Engineer: The target is the bacterial type I-E CRISPR-associated endoribonuclease Cas2e: MALVVVVTRDVADRFRGYLASVMLEVSTGVYVAPRMNKGVRERTWSVLAEWHRCEPRGSVAMVWRERTRSGVSGSRSWGRR

The starting antibody Fv, numbered sequentially along its heavy (H:) and light (L:) chains, is: VH: EVQLVESGGGLVKPGGSLKLSCTASGFTFRLYQMSWVRQTPEKRLEWVAFINGLGSLKYYPDTVKGRFTISRDNAENTLYLQMSSLKSEDTAIYYCARDEYLAFGYWGLGTTLTVSS VL: DIQMTQSPSSLSASLGGRVTITCKASQDIGQYIAWYQHKPGKGPRLLIHYANKLIPGIPSRFSGSGSGRDYSFSISNLEPEDVATYYCLQVDYKYSFGAGTKLELK

Folding the sequences together gives this model.
């Protein structure tokens, strides 16, 4: 379980609908899930990435913190910020 | 209207193989993650395979891993489940399900697999 | 893997009444639980996702609640159409269903 943050800009309405169903919209285009497991995070990103491939508009960034021996945090993004 | 139609079920002997199909219509198939879920004769629901829209991400429970392969043809709007090394425990009604919002929002009516000698 | 312990396995209740079904997860699942209705001869019907979010078109007499490991599903004002088996589902990159609860009317 990890805190996950997704930031969107100029994306289609279906992105907002999906993210709002699995995360909290804390500001316009900013979504937070306090306790998202890795499986849900990976599937969420997979949906967003496929939707962008079909309609390449706007930008999305997802960041999270993983507790690992290397201390690696994860991030994924596409589009311009 | 979203429609999911499964086919390919039947009677198979233990150790046999069978491929299930699910034809999708009423939505843009490639945008949706899909799963196969089965209902056993004991009325338990068991998830058996997951595939993302691209087909690049697949998950299986340990009970079927190595024996079942999920795949999709986005040009033909069809989801597949290749099953091999079938056991009597695989006897079930198999449902094709559209995954959305981390839940199975739409299901077909199912196709029945019976594994018996 | 996460295990979902659903109870009771069956229950009987009167029209107009209220029932509650519970699912306990083997670990914290962060609200990633859904509830399904299943009738013979039909595909399962999604009622609730993310613990307490009602699917559009589902009557408000269905509700869900809970946090952490402990989750509940309730039906109020029971109607004849509510005779079915109900399942919880936990979601990760693997999915785990509860064993089901068969609801009958007296």
């Amino acid at each position: 379980m990890a805190l996950v943050v997704v930031v969107t800009r100029d994306v289609a309405d279906r992105f907002r609908g999906y993210l709002a169903s699995v995360m909290l919209e804390v500001s316009t285009g900013v979504y937070v899930a306090p306790r998202m497991n890795k499986g849900v995070r990976e599937r969420t990103w997979s949906v967003l990435a496929e939707w962008h491939r079909c309609e390449p508009r706007g930008s999305v960034a997802m960041v999270w913190r993983e507790r690992t021996r290397s201390g690696v945090s994860g991030s994924r993004s596409w589009g311009r910020r | 209207e979203v429609q999911l139609v499964e086919s390919g079920g039947g009677l198979v002997k233990p150790g046999g193989s069978l491929k299930l199909s699910c034809t999708a219509s009423g939505f843009t198939f490639r945008l949706y993650q899909m799963s196969w879920v089965r209902q056993t004769p004991e009325k338990r629901l068991e998830w058996v395979a997951f595939i993302n829209g691209l087909g690049s991400l697949k998950y299986y429970p340990d009970t079927v891993k190595g024996r079942f392969t999920i795949s999709r043809d986005n040009a033909e709007n069809t989801l597949y489940l290749q099953m091999s090394s079938l056991k009597s425990e695989d006897t079930a009604i198999y449902y094709c399900a559209r995954d959305e919002y981390l839940a199975f929002g739409y299901w077909g009516l199912g196709t029945t697999l019976t594994v018996s000698s | 893997d996460i295990q979902m312990t659903q109870s009771p396995s069956s229950l009987s209740a009167s029209l107009g009444g209220r029932v509650t079904i519970t699912c306990k997860a083997s670990q914290d699942i962060g609200q990633y639980i859904a509830w399904y209705q299943h009738k013979p001869g039909k595909g399962p019907r999604l009622l609730i996702h993310y613990a307490n979010k009602l699917i559009p078109g589902i009557p408000s007499r269905f509700s869900g609640s809970g946090s952490g490991r402990d989750y509940s599903f309730s039906i109020s004002n029971l109607e004849p159409e509510d005779v079915a088996t109900y399942y919880c589902l936990q979601v990760d990159y693997k999915y785990s269903f509860g064993a089901g609860t068969k609801l009958e009317l007296k």

Analyst: Every structure and binding outcome here is a prediction, with no measurement behind it.

Engineer: Judge the H:Tyr101 to Gly mutant: does binding drop?

Analyst: Yes, predicted binding drops sharply. This CDR-H3 ring rests against target Tyr18 and Ser21. With glycine, the antibody cannot be placed reliably, which suggests the ring helps seat it.

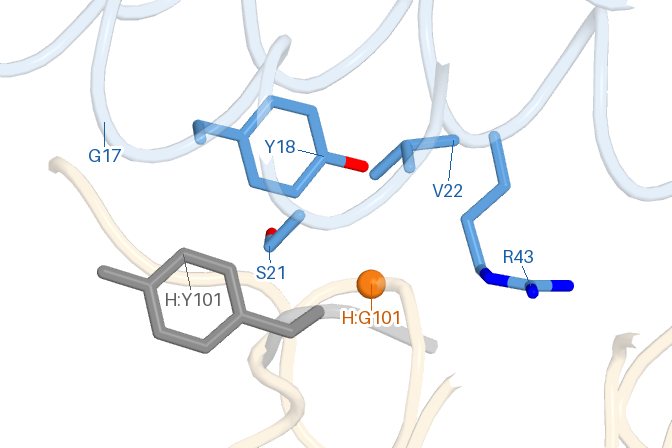
H:Tyr101 to Gly, with the old side chain gray, the new residue orange, and target residues including Tyr18 and Ser21 blue. Each close-up shows one of several predicted models, with close polar atoms joined by dashes; a bond that most other predictions lack is treated as absent in the text.

Engineer: Does H:Leu54 to Gly make a weaker binder?

Analyst: It is predicted to be stronger, in fact, and becomes the current lead. The CDR-H2 leucine lies against target Glu50 and Arg53, whereas glycine only grazes Glu50. A greasy side chain may suit that charged patch poorly.

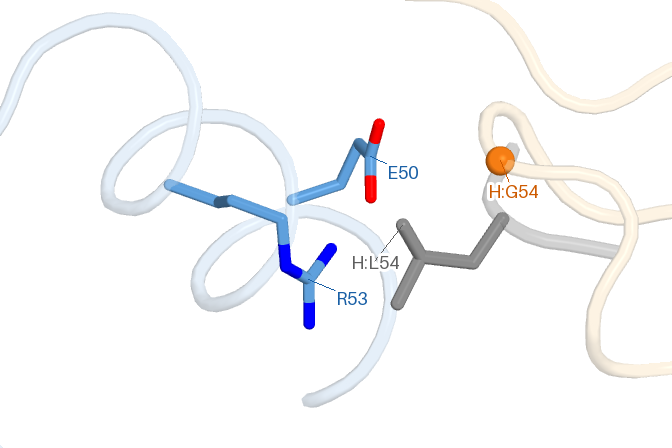
H:Leu54 to Gly, with target Glu50 and Arg53.

Engineer: Is L:Asp28 to Trp favourable?

Analyst: It is neutral in the prediction, so the current lead stays. In CDR-L1, a salt bridge to target Arg35 gives way to packing against the same arginine, apparently an even trade.

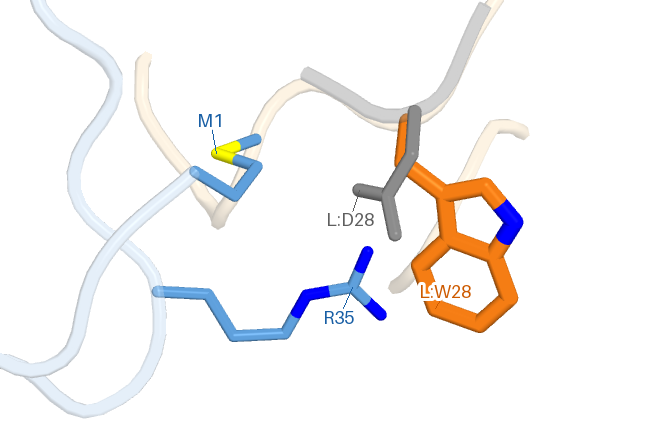
L:Asp28 to Trp, with target Met1 and Arg35.

Engineer: After L:Lys53 to Met, how well does the antibody bind?

Analyst: It is expected to bind less well. The CDR-L2 lysine hydrogen-bonds to the backbone of target Ala20. Methionine has no side-chain donor, and its contact with target Ser21 seems a poor substitute.

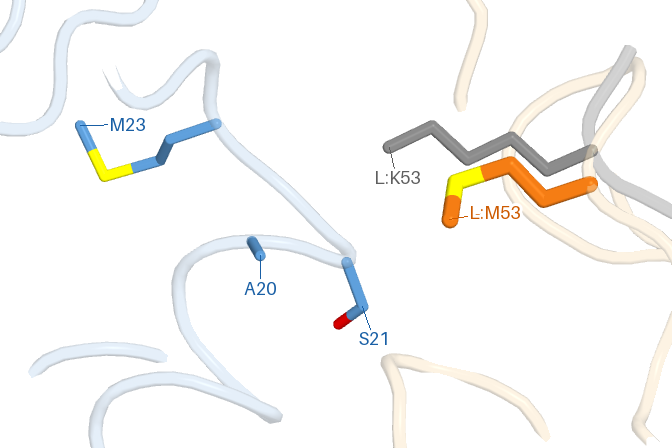
L:Lys53 to Met, with target Ala20, Ser21 and Met23.

Engineer: Describe the change in predicted affinity from L:Tyr93 to Arg.

Analyst: Predicted affinity falls. This CDR-L3 position keeps its backbone hydrogen bond to target Arg43 but loses the ring's contacts with Lys38, Gly39 and Glu42. A new salt bridge from H:Asp99 to target Arg43 does not compensate. Positive charge may be unwelcome beside these basic target residues.

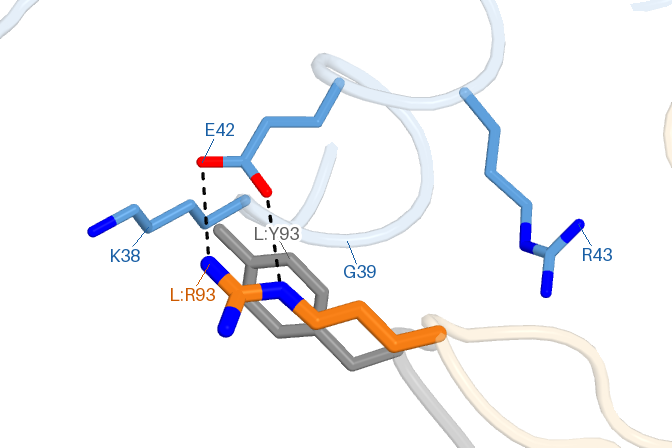
L:Tyr93 to Arg, with target Lys38, Gly39, Glu42 and Arg43.

Engineer: Does binding drop with L:His49 to Ser?

Analyst: Yes, predicted binding drops steeply. Although a framework residue, the histidine sits against target Ser21, and with serine no dependable binding orientation emerges. The shorter side chain probably cannot provide the same support.

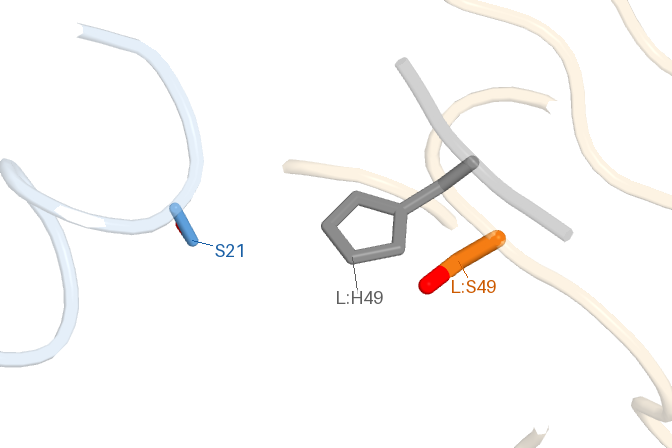
L:His49 to Ser, with target Ser21.

Engineer: Is the L:Val91 to Gly mutant a weaker binder?

Analyst: Yes, it is modelled as weaker. This CDR-L3 residue's backbone hydrogen bond switches from target Asn37 to Arg43. That alone hardly explains the loss, though glycine may loosen the loop.

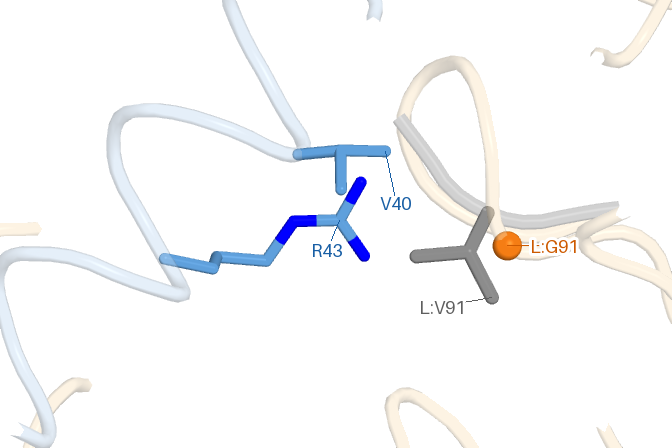
L:Val91 to Gly, with target Val40 and Arg43.

Engineer: Are H:Leu102 to Trp, L:Gly30 to Ala and L:Val91 to Ile favourable together?

Analyst: No, the prediction is unfavourable. The CDR-H3 leucine nestles among target Tyr18, Val22, Val40 and Arg43, while tryptophan lies against Ser21 and Val22, bonding to the Ser21 backbone. L:Ala30 gains firmer contact with target Arg35, but L:Ile91 loses the bond to Asn37.

Elsewhere, H:Tyr101, L:Tyr32 and L:Lys53 lose contacts with target Ser21, Val40 and Ala20, respectively. Added bulk may shift the fit, but no single mutation can be blamed.

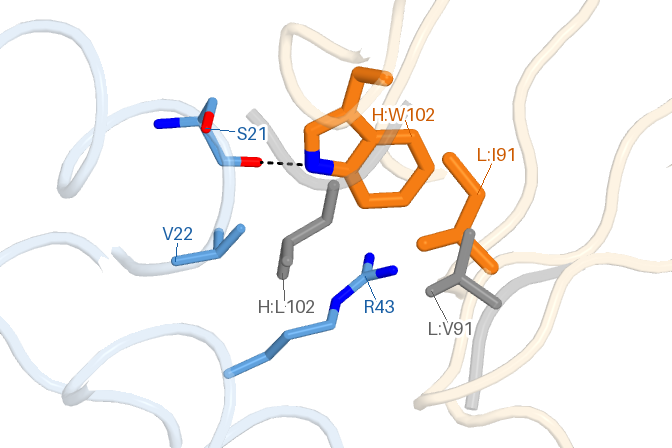
H:Leu102 to Trp and L:Val91 to Ile, with target Ser21, Val22 and Arg43, the old binder overlaid on the new pose.

Engineer: After L:Tyr93 to Asp, how well does it bind?

Analyst: Better than before, by prediction, and this mutant becomes the current lead. The ring's packing and the backbone bond disappear, and aspartate only brushes target Asn37 and Arg43, so direct contacts do not explain the gain. Since arginine here fares worse, negative charge plausibly complements the nearby target Lys38 and Arg43.

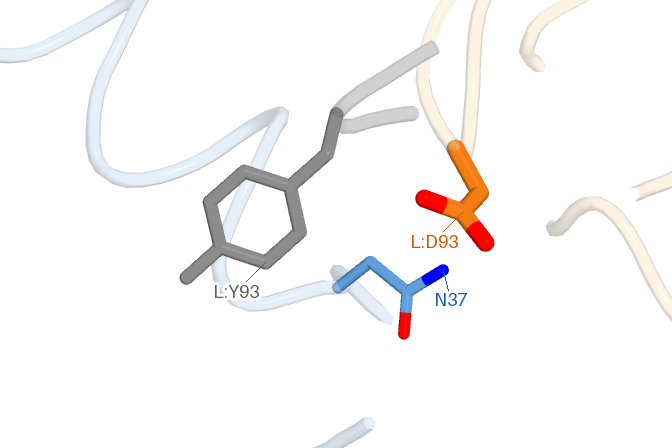
L:Tyr93 to Asp, with target Asn37, the old binder overlaid on the new pose.

Engineer: How does affinity change with H:Tyr101 to Ser, L:Ile29 to Ser and L:Asp92 to Tyr?

Analyst: Predicted affinity falls a long way. H:Ser101 bonds to target Tyr18 but gives up the packing against Ser21. L:Tyr92 stays against target Asn37, now bonding through its backbone, and loses the bond to Arg43. Neither residue at L:29 makes lasting target contact.

Some new packing appears, but H:Asn52, H:Tyr59 and L:Asp28 lose contacts with target Ser46, Arg43 and Arg35, respectively. The three mutations' effects cannot be separated.

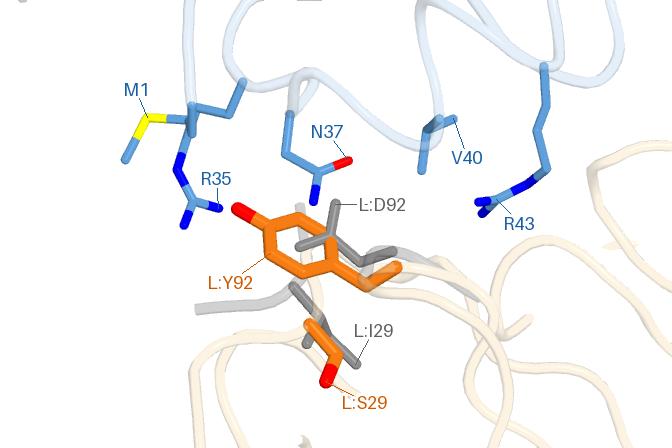
L:Asp92 to Tyr and L:Ile29 to Ser, with target Arg35, Asn37 and Arg43.

Engineer: Judge H:Lys58 to Ile, L:Asn52 to Ser and L:Asp92 to Ser together: does binding drop?

Analyst: No, predicted binding climbs, and all three join the current lead. L:Ser92 retains hydrogen bonds to target Asn37 and Arg43 and adds a backbone bond to Asn37, while H:Leu57 gains contact with target Arg43. The other two positions have no stable target contact before or after. L:Ser92 is a plausible contributor, but the gain belongs to the set.

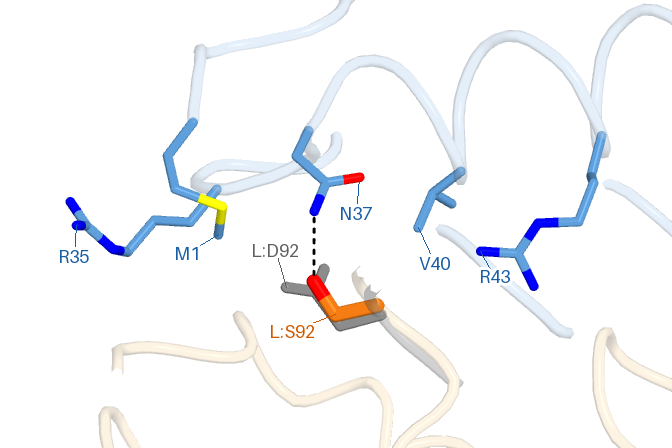
L:Asp92 to Ser, with target Arg35, Asn37 and Arg43.

Engineer: Does H:Leu31 to Phe weaken binding?

Analyst: No, it is predicted to be about equivalent, so leucine stays. Both side chains reach from CDR-H1 to target Trp51 and Cys54. Phenylalanine adds contact with target Arg14 and a backbone bond to Trp51, without evident benefit.

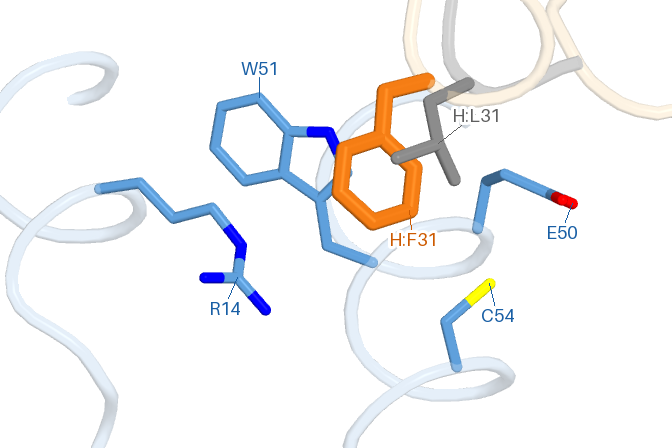
H:Leu31 to Phe, with target Arg14, Trp51 and Cys54.

Engineer: Is combining H:Gly54 to Pro, H:Leu102 to Gln and L:Tyr95 to Gln favourable?

Analyst: No, it is computed to be unfavourable. H:Pro54 rests against target Glu50, and H:Gln102 hydrogen-bonds to target Tyr18, Arg43 and Thr44 while touching Val22 and Val40. However, L:Gln95 loses the tyrosine's hydrogen bond and packing with target Arg43, and L:Ser92 loses its bond there too. A looser CDR-L3 grip may outweigh the new bonds, though no mutation is isolated.

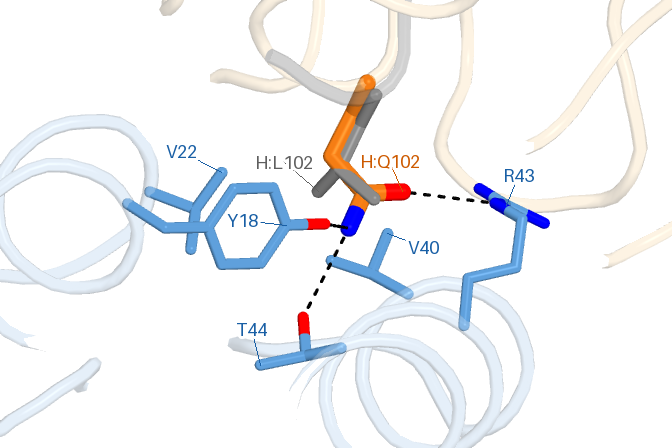
H:Leu102 to Gln, with target Tyr18, Val22, Arg43 and Thr44.

Engineer: After H:Tyr101 to Leu, L:Tyr50 to Asn and L:Lys94 to Gly, how well does it bind?

Analyst: Far less well, according to the prediction. H:Leu101 meets target Tyr18, Arg43 and Thr44 instead of Ser21, and L:Asn50 gives up the ring's contact with target Val22. Position L:94 skims target Arg43 either way, while H:Leu57 and H:Tyr59 lose their packing there. Removing both rings around target Ser21 and Val22 may unseat the antibody, but individual effects are unresolved.

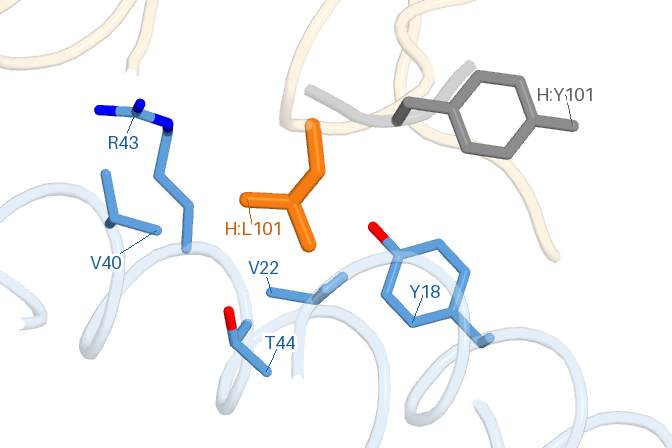
H:Tyr101 to Leu, with target Tyr18, Arg43 and Thr44, the old binder overlaid on the new pose.

Engineer: Describe the affinity change from H:Gly54 to Glu, H:Leu102 to Gly and L:Asp28 to Asn.

Analyst: Predicted affinity falls. H:Glu54 puts negative charge beside target Glu50, H:Gly102 scarcely reaches target Val22, and L:Asn28 cannot keep the salt bridge to target Arg35. Repulsion, lost packing and lost attraction could each contribute.

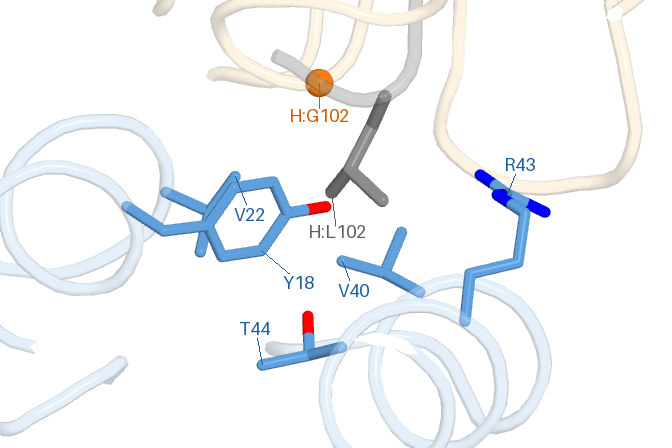
H:Leu102 to Gly, with target Tyr18, Val22 and Val40.

Engineer: Judge L:Ser92 to Gly: does binding drop?

Analyst: Yes, modelled binding drops. Glycine keeps the backbone bond to target Arg43 but loses the bonding to Asn37, and contacts elsewhere reshuffle. This suggests serine helps by engaging that asparagine or steadying the loop.

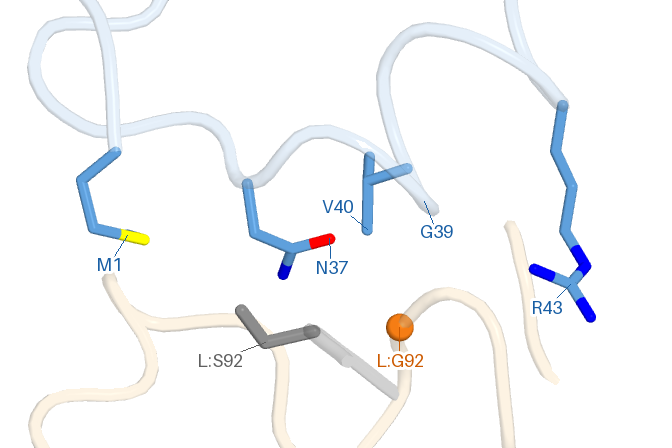
L:Ser92 to Gly, with target Asn37, Gly39 and Arg43.

Engineer: Which design is best overall?

Analyst: The one carrying H:Leu54 to Gly, H:Lys58 to Ile, L:Asn52 to Ser, L:Asp92 to Ser and L:Tyr93 to Asp. It is predicted to bind far better than the start, with a confidently modelled interface. Its sequence is: VH: EVQLVESGGGLVKPGGSLKLSCTASGFTFRLYQMSWVRQTPEKRLEWVAFINGGGSLIYYPDTVKGRFTISRDNAENTLYLQMSSLKSEDTAIYYCARDEYLAFGYWGLGTTLTVSS VL: DIQMTQSPSSLSASLGGRVTITCKASQDIGQYIAWYQHKPGKGPRLLIHYASKLIPGIPSRFSGSGSGRDYSFSISNLEPEDVATYYCLQVSDKYSFGAGTKLELK

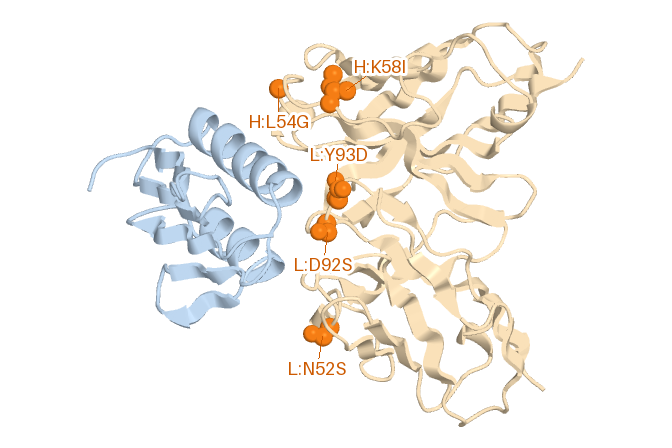
The whole final complex, with the target pale blue, the binder pale orange and side chains that differ from the start as orange spheres.

Engineer: What does this target want from a binder?

Analyst: Around target Ala20 to Val22, the predictions favour rings at H:Tyr101 and L:His49 and a hydrogen-bond donor at L:Lys53. H:Leu102, L:Tyr32 and L:Tyr50 cover target Val22, though none is changed alone.

Around target Asn37 to Arg43, they favour a small polar residue at L:92 and an acidic one at L:93, with L:Tyr95 holding the arginine. Glycine is preferred to leucine at H:54, while H:31 accepts leucine or phenylalanine, and L:28 aspartate or tryptophan.

They argue against shrinking H:Tyr101 or L:His49, positive charge at L:93, and glycine at L:91 or L:92. Less certainly, they also disfavour an acidic residue facing target Glu50.